Designing a minibinder against phosphohistidine phosphatase SixA

The target, SixA from Acidobacteriota, is represented by this sequence: MRAVRIHLLRHAEAEEASETGRDADRRLTDAGRKRTREMARALAALEPALSAVLVSPLVRSRQTAEPVAEACGFTGEVAETRALLPGADPEEVLEELARLGAESCLLVGHMPHLGRLLGRLLAGRRTTLEVPMKKAALALLETGRDPRTAAAELRLYLTPRALSKLR

The starting design is an 80-residue minibinder: MYAVFYSDPEGKVPLPQLIVDEDGKILDEEPLLMKNAFEEFEKFLKEQGITLEEFVKNPEKYEDKINKSGKFSIKVNRIR

Modelled complex:
């Protein structure tokens, strides 16, 4: 039975305001786009095939997810879900993953949600652990077929700083 | 490349991470939760008679000794 691979990616640096004035419309900065391309190349080297990509509906998350998915050769839908919004309950996205049955997934979202989700995956349902994920950082986890009940292992936490030192 | 996760063995999730390339170059020593976690780990290695230079060149070699120490727990993940 193969382990399920979950890649948690926090959106890259975004502008402090949007042209519309709405937070949801804040776009990545030039620096954020550069970091996104660097992470896309790194993930493509690490993950030969993604079977699902979920993203929050916020513009900065989609702008992070799409180049990464493309670099990995993913041809499916980069699917929006409100379960990846900053305030979402971590159990909601885990339920979505269980229903999808994906063996290798990319989830692009925000703090504090991603930090709570990572803590939940590592330490269980009753934890208060929140992992302080950096912007554009990637956490690679392996877990059982049902991410809601299986213990997850953190395999790698990759940051832009580490990427700047790779060739 | 190796991702080395280390922690106090007292039932804690091993979140502090050291990333090392195949030549022993430290790429990242970001503590996720513990202030001074890398400094404490380095001190522990010294107490075990292991220099940091020796450890980073081949972390897998020391995994069993460190885990048997009862003072730190590590997991060494080889990442291609």
């Amino acid at each position: 039975m193969r382990a399920v691979r979950i890649h948690l990616l926090r959106h890259a640096e975004a502008e402090e305001a949007s042209e519309t004035g709405r937070d949801a419309d804040r776009r990545l900065t030039d620096a954020g786009r550069k970091r996104t391309r660097e992470m896309a190349r790194a993930l493509a080297a690490l993950e030969p095939a993604l079977s699902a990509v979920l993203v929050s509906p916020l513009v900065r998350s989609r702008q992070t997810a799409e180049p990464v998915a493309e670099a990995c050769g993913f041809t499916g839908e980069v699917a929006e879900t409100r379960a990846l919004l900053p305030g979402a309950d971590p159990e909601e996205v885990l339920e979505e993953l269980a229903r999808l049955g994906a063996e290798s997934c990319l989830l692009v979202g925000h703090m504090p949600h991603l930090g709570r989700l990572l803590g939940r995956l590592l330490a269980g349902r009753r934890t208060t652990l929140e992992v302080p994920m950096k912007k554009a950082a990637l956490a690679l986890l392996e877990t059982g077929r049902d991410p809601r009940t299986a213990a997850a292992e953190l395999r790698l936490y990759l940051t832009p700083r580490a990427l700047s030192k790779l060739r | 490349m190796y991702a080395v996760f280390y922690s106090d063995p007292e039932g804690k999730v091993p979140l502090p991470q050291l990333i090392v390339d195949e030549d022993g170059k430290i790429l990242d020593e970001e503590p996720l939760l513990m202030k001074n976690a890398f400094e404490e780990f380095e001190k522990f290695l010294k107490e075990q008679g292991i220099t940091l230079e020796e450890f980073v060149k081949n972390p897998e070699k020391y995994e069993d000794k460190i885990n048997k120490s009862g003072k730190f727990s590590i997991k060494v993940n080889r990442i291609r």

The site centers on a target strand running from Glu153 to Leu158, which mixes hydrophobic and charged side chains. Nearby on the target lie a greasy patch of Leu122, Leu129 and Val131, and a helix bearing Arg161, Ala162, Lys165 and Leu166. Every structure and every effect on binding here is computed by a predictive model, not measured. Each design changes the running best, initially the starting sequence, and changes always refer to binder residues.

Following Val13 to Ser, Ile26 to Glu and Lys75 to Tyr, the target is predicted to be bound far worse than by the running best. The model finds no reliable placement for this binder. Previously, Val13 rests on the target's Leu122, Ile26 grazes its Lys165, and Lys75 forms a salt bridge with its Glu153. Giving up both a hydrophobic contact and a charge pair could be costly, but the effects cannot be separated.

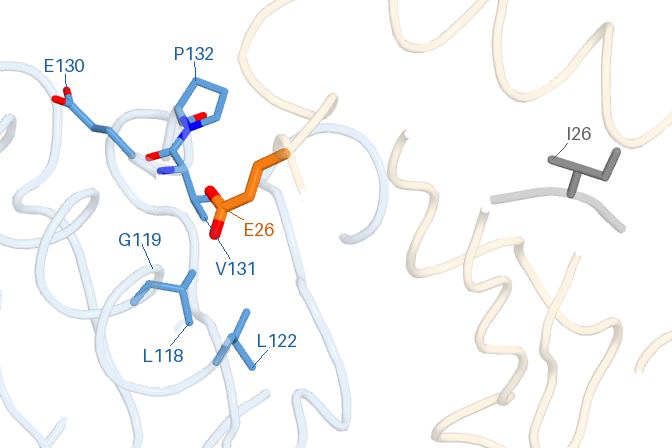
Ile26 to Glu, laid onto the earlier pose with target Leu122, Glu130, Val131 and Pro132, shows the old side chain in gray, the new in orange and target residues in blue. The close-ups each come from a single predicted structure, whose polar contacts are dashed; the text counts only contacts that most of the models share.

If Ile19 to Asp and Ile26 to Val are tested together, the design is expected to come out far behind the running best. No trustworthy complex emerges. Ile19, on the binder's second strand, lies against the target's Leu156, and putting a charge beside a leucine seems a likelier problem than trimming the peripheral Ile26.

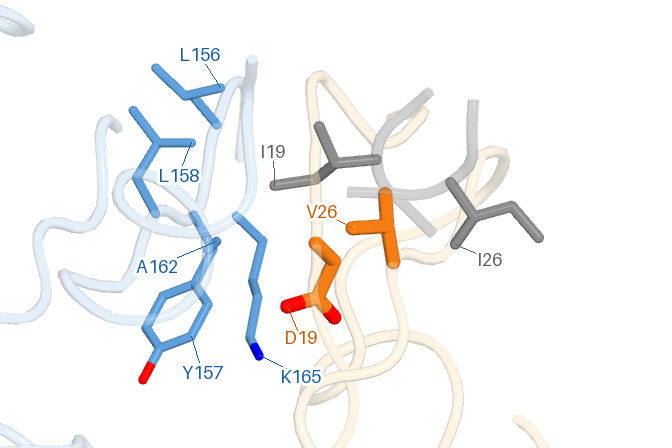
Ile19 to Asp and Ile26 to Val are shown with target Leu156, Tyr157, Leu158 and Lys165.

Engineered into the running best, Phe5 to Trp and Leu27 to Met greatly loosen predicted binding. The binder's position becomes uncertain. Phe5, on the first strand, covers target residues Leu154 to Leu156, while Leu27, on the third, meets the target's Lys165 and Leu166. Both replacements are hydrophobic, so size or shape may be at fault.

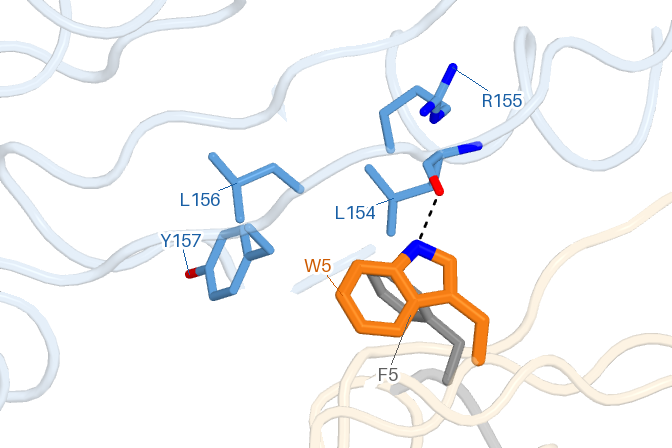
Phe5 to Trp is shown with target Leu154, Arg155, Leu156 and Tyr157.

If Ile19 to Tyr, Leu27 to Ala and Lys75 to Asn are made, modelled binding is far poorer. Again there is no dependable structure to inspect. Tyrosine may crowd the target's Leu156, alanine offers less surface to its helix, and asparagine cannot form a salt bridge with its Glu153.

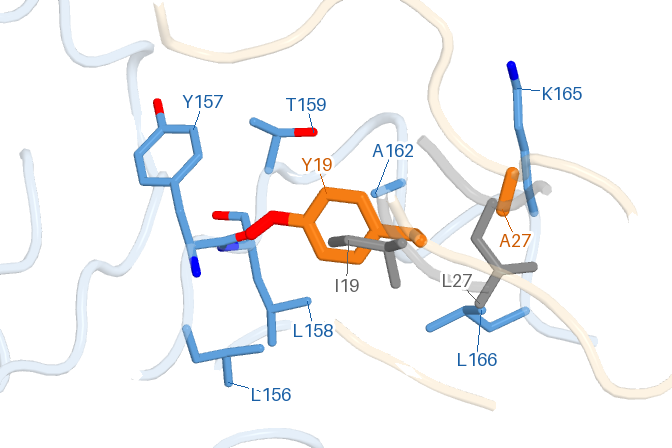
Ile19 to Tyr and Leu27 to Ala are shown with target Leu156, Ala162, Lys165 and Leu166.

Following Ala3 to Val, Phe5 to Met and Leu32 to Met, the target is predicted to be bound worse than by the running best. Val3 and Met5 keep their predecessors' partners on the target strand. Met32 keeps the target's Tyr157 but loses its Val131, and binder Leu15 leaves target Leu129. Thinner coverage of the greasy patch may explain the decline, even though binder Ile79 gains target Leu46.

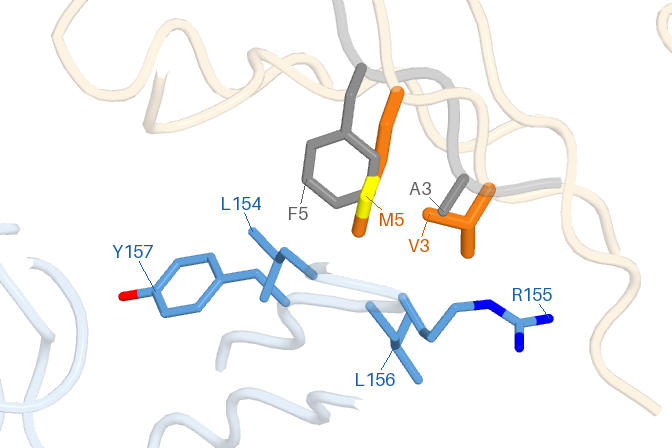
Phe5 to Met and Ala3 to Val are shown with target Leu154 through Tyr157.

If Ile19 to Leu is tested, it should come out ahead in the predictions, and it becomes the running best. Leucine meets the target's Leu156 just as isoleucine does, and binder Ile79 picks up target Leu46. That extra contact also appears in the previous design, so it is not a sufficient explanation. Moving the side chain's branch point away from the backbone may simply improve the fit.

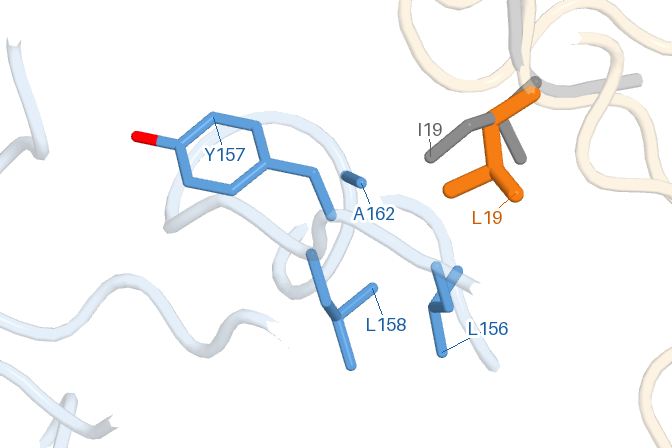
Ile19 to Leu is shown with target Leu156, Tyr157, Leu158 and Ala162.

Engineered into the running best, Pro31 to Glu, Asn36 to Ser and Asn77 to Ser loosen predicted binding. Asn77, on the fourth strand, hydrogen bonds to the target's Arg155, including its backbone, whereas the shorter serine only brushes it. Binder Ala3 and Phe5 also lose target Leu156. Glu31 gains a hydrogen bond to the target's Thr159, and position 36 stays out of contact. The gains apparently cannot offset a weaker hold on the target strand.

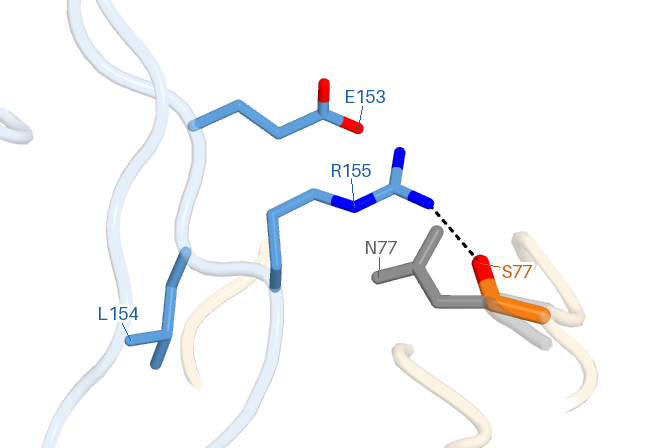
Asn77 to Ser is shown with target Glu153, Leu154 and Arg155.

If Asn77 to Gln is made alone, computed binding is far poorer. Glutamine carries the same amide one carbon farther out. It still lies against the target's Arg155, but hydrogen bonds to its Glu153 instead, and binder Ala3 loses target Leu156. Together with the serine result, this suggests that the amide needs asparagine's exact reach.

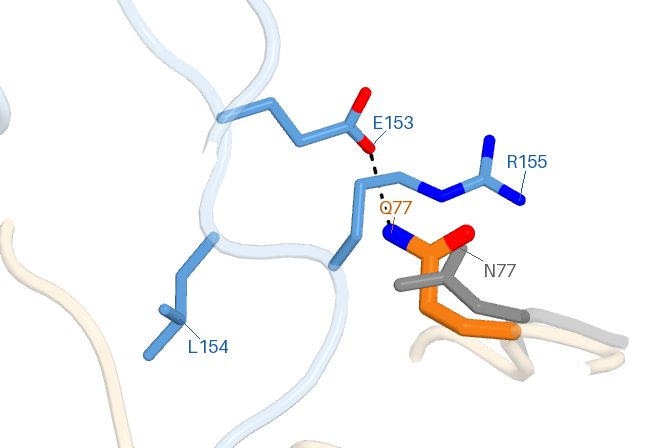
Asn77 to Gln is shown with target Glu153, Leu154 and Arg155.

Following Ile26 to Asp, Leu27 to Phe and Asn77 to Ile, the target is expected to be bound far worse than by the running best. The model cannot settle on a complex. Isoleucine's side chain cannot supply Asn77's hydrogen bonding, which may be reason enough. A bulkier ring where Leu27 meets the target's Ala162 and Lys165, or the new charge next door, could also contribute.

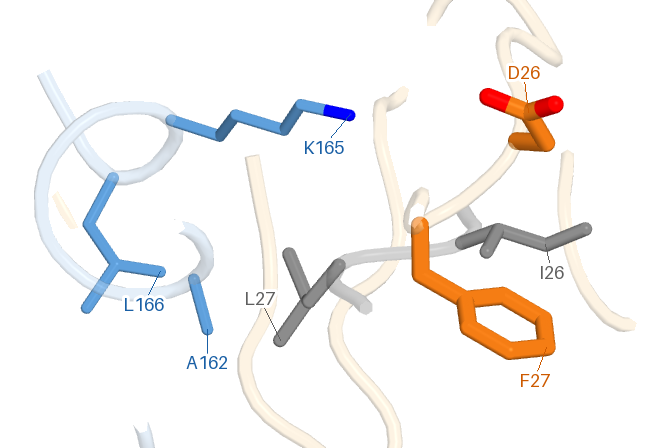
Leu27 to Phe and Ile26 to Asp are shown with target Ala162, Lys165 and Leu166.

If Gln17 to Val is tested, it should come out far behind the running best in the predictions. This change alone leaves the binder without a convincing placement. Gln17, on the second strand, lies against the target's Tyr157 and hydrogen bonds to its backbone. Valine is short and nonpolar, so it probably leaves that backbone group without a partner.

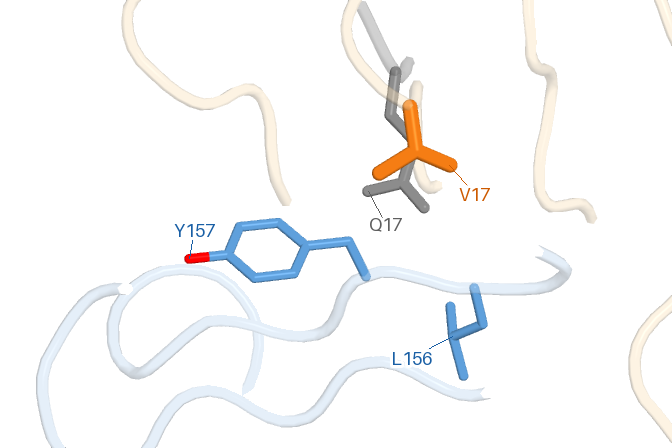
Gln17 to Val is laid onto the earlier pose with target Leu156 and Tyr157.

Engineered into the running best, Gln17 to Arg, Asp28 to Ser and Leu33 to Gln sharply loosen modelled binding. The resulting complex is too uncertain to read. The original residues hydrogen bond to the target's Tyr157, hydrogen bond to its Thr159 and rest on its Leu129, respectively. Arginine can donate hydrogen bonds but may not reproduce glutamine's geometry, though the other changes could share the blame.

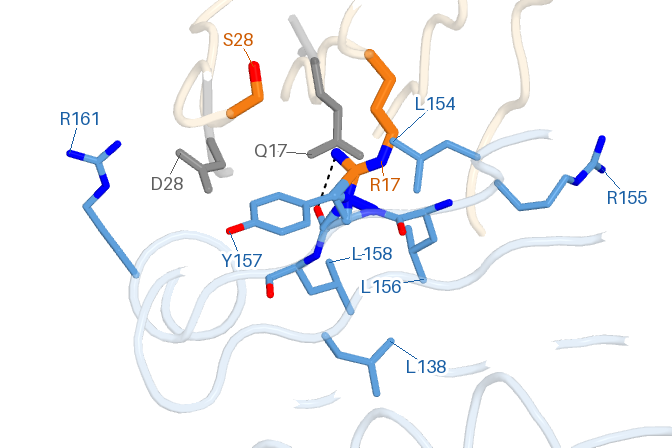
Gln17 to Arg and Asp28 to Ser are shown with target Arg155, Leu156, Tyr157 and Arg161.

If Pro16 to Gly and Arg80 to Phe are made, predicted binding is better, and both carry forward into the running best. Arg80, at the binder's C-terminus, only skims the target's Ala45 and Leu46, whereas phenylalanine settles onto this hydrophobic pair. Position 16 has no lasting target contact either way, but glycine's flexibility may let the adjoining loop shift: binder Pro14 now reaches target Leu122 and Leu154, while binder Leu15 releases Leu122. Binder Phe5 also gains target Tyr157. Either change, or both, could be responsible.

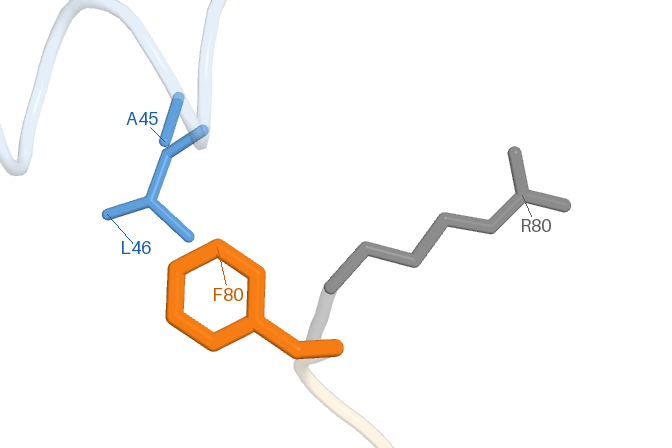
Arg80 to Phe is shown with target Ala45 and Leu46.

Following Phe5 to Trp, Asp28 to Trp and Glu30 to His, the target is predicted to be bound far worse than by the running best. In the running best, Asp28 forms salt bridges with the target's Arg161 and Lys165, and Glu30 with its Lys134 and Arg161. Their replacements still touch the target but lose this charge pairing, a plausible cause of the drop. Trp5 keeps its neighbors and adds hydrogen bonds to the target backbone, yet neither design containing it fares well.

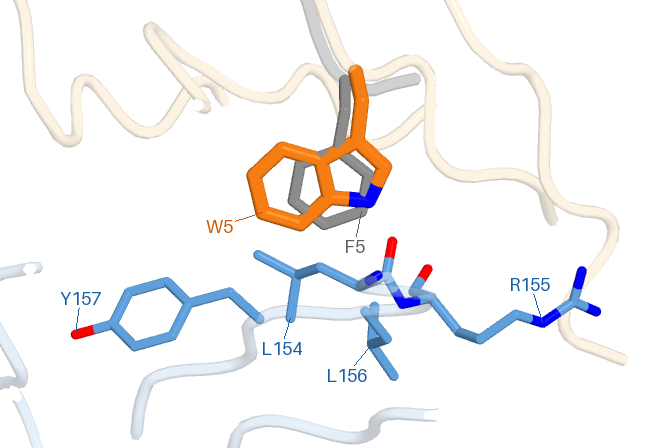
Phe5 to Trp is shown with target Leu154 through Tyr157.

If Lys71 to Ile is tested, it should come out about level with the running best in the predictions, and it is not kept. Neither side chain at this loop position stays in contact with the target, which fits the lack of a clear effect.

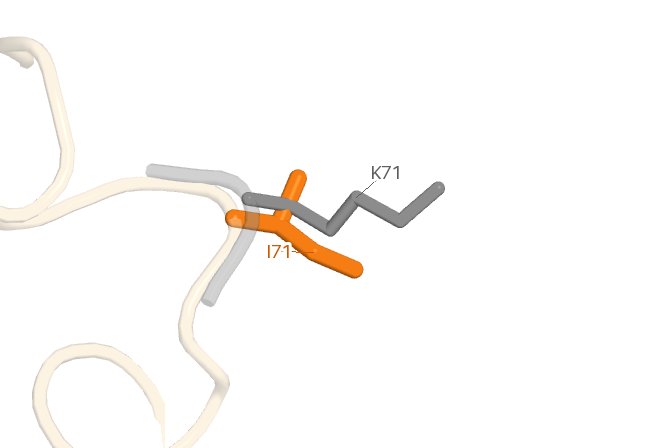
Lys71 to Ile is shown, with no target residue close enough to draw.

Engineered into the running best, Glu10 to Asp, Leu33 to Val and Lys35 to Phe tighten predicted binding, and all are kept. Val33 retains leucine's contacts with the target's Leu129 and Val131 but loses its Pro132. Loop positions 10 and 35 make no sustained target contact before or after. The contacts do not explain the gain.

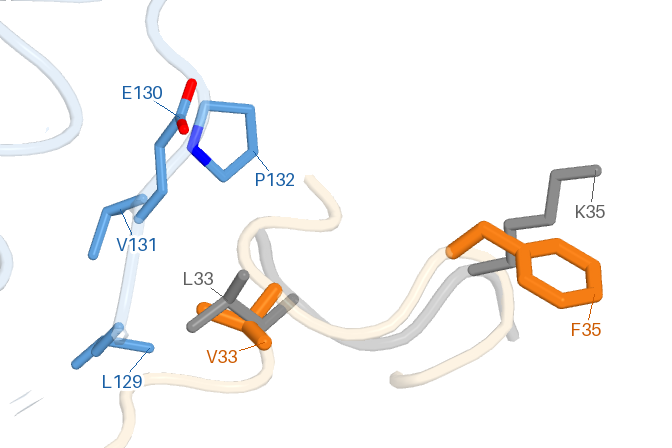
Leu33 to Val and Lys35 to Phe are shown with target Leu129, Glu130, Val131 and Pro132.

The overall best design combines Glu10 to Asp, Pro16 to Gly, Ile19 to Leu, Leu33 to Val, Lys35 to Phe and Arg80 to Phe. It is predicted to bind far better than the starting design, with a confidently modelled interface.

Its sequence is: MYAVFYSDPDGKVPLGQLLVDEDGKILDEEPLVMFNAFEEFEKFLKEQGITLEEFVKNPEKYEDKINKSGKFSIKVNRIF

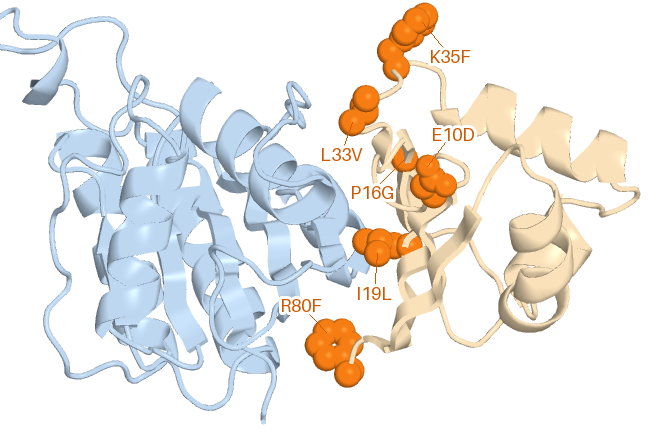
The whole final complex shows the target in pale blue, the binder in pale orange and the side chains that differ from the start as orange spheres.

The predictions favor a binder that hydrogen bonds to the target's strand through well-placed amides, with Gln17 at the backbone of Tyr157 and Asn77 at that of Arg155. Around them they favor hydrophobic side chains: binder Phe5 and Ile79 on the same strand, Val13, Pro14 and Val33 on the greasy patch, Leu27 on target Leu166, and Phe80 on target Leu46. Leucine is preferred to isoleucine at binder position 19, although it has no steady target contact in the final model. Acidic residues at binder positions 28 and 30 suit the target's Lys134, Arg161 and Lys165.

The clearest things to avoid are shortening Gln17 to valine and lengthening Asn77 to glutamine, each of which alone greatly weakens predicted binding. With less certainty, since the changes come in groups, the predictions also disfavor removing those acids, replacing Phe5 or Leu27, and putting polar side chains against the target's exposed leucines.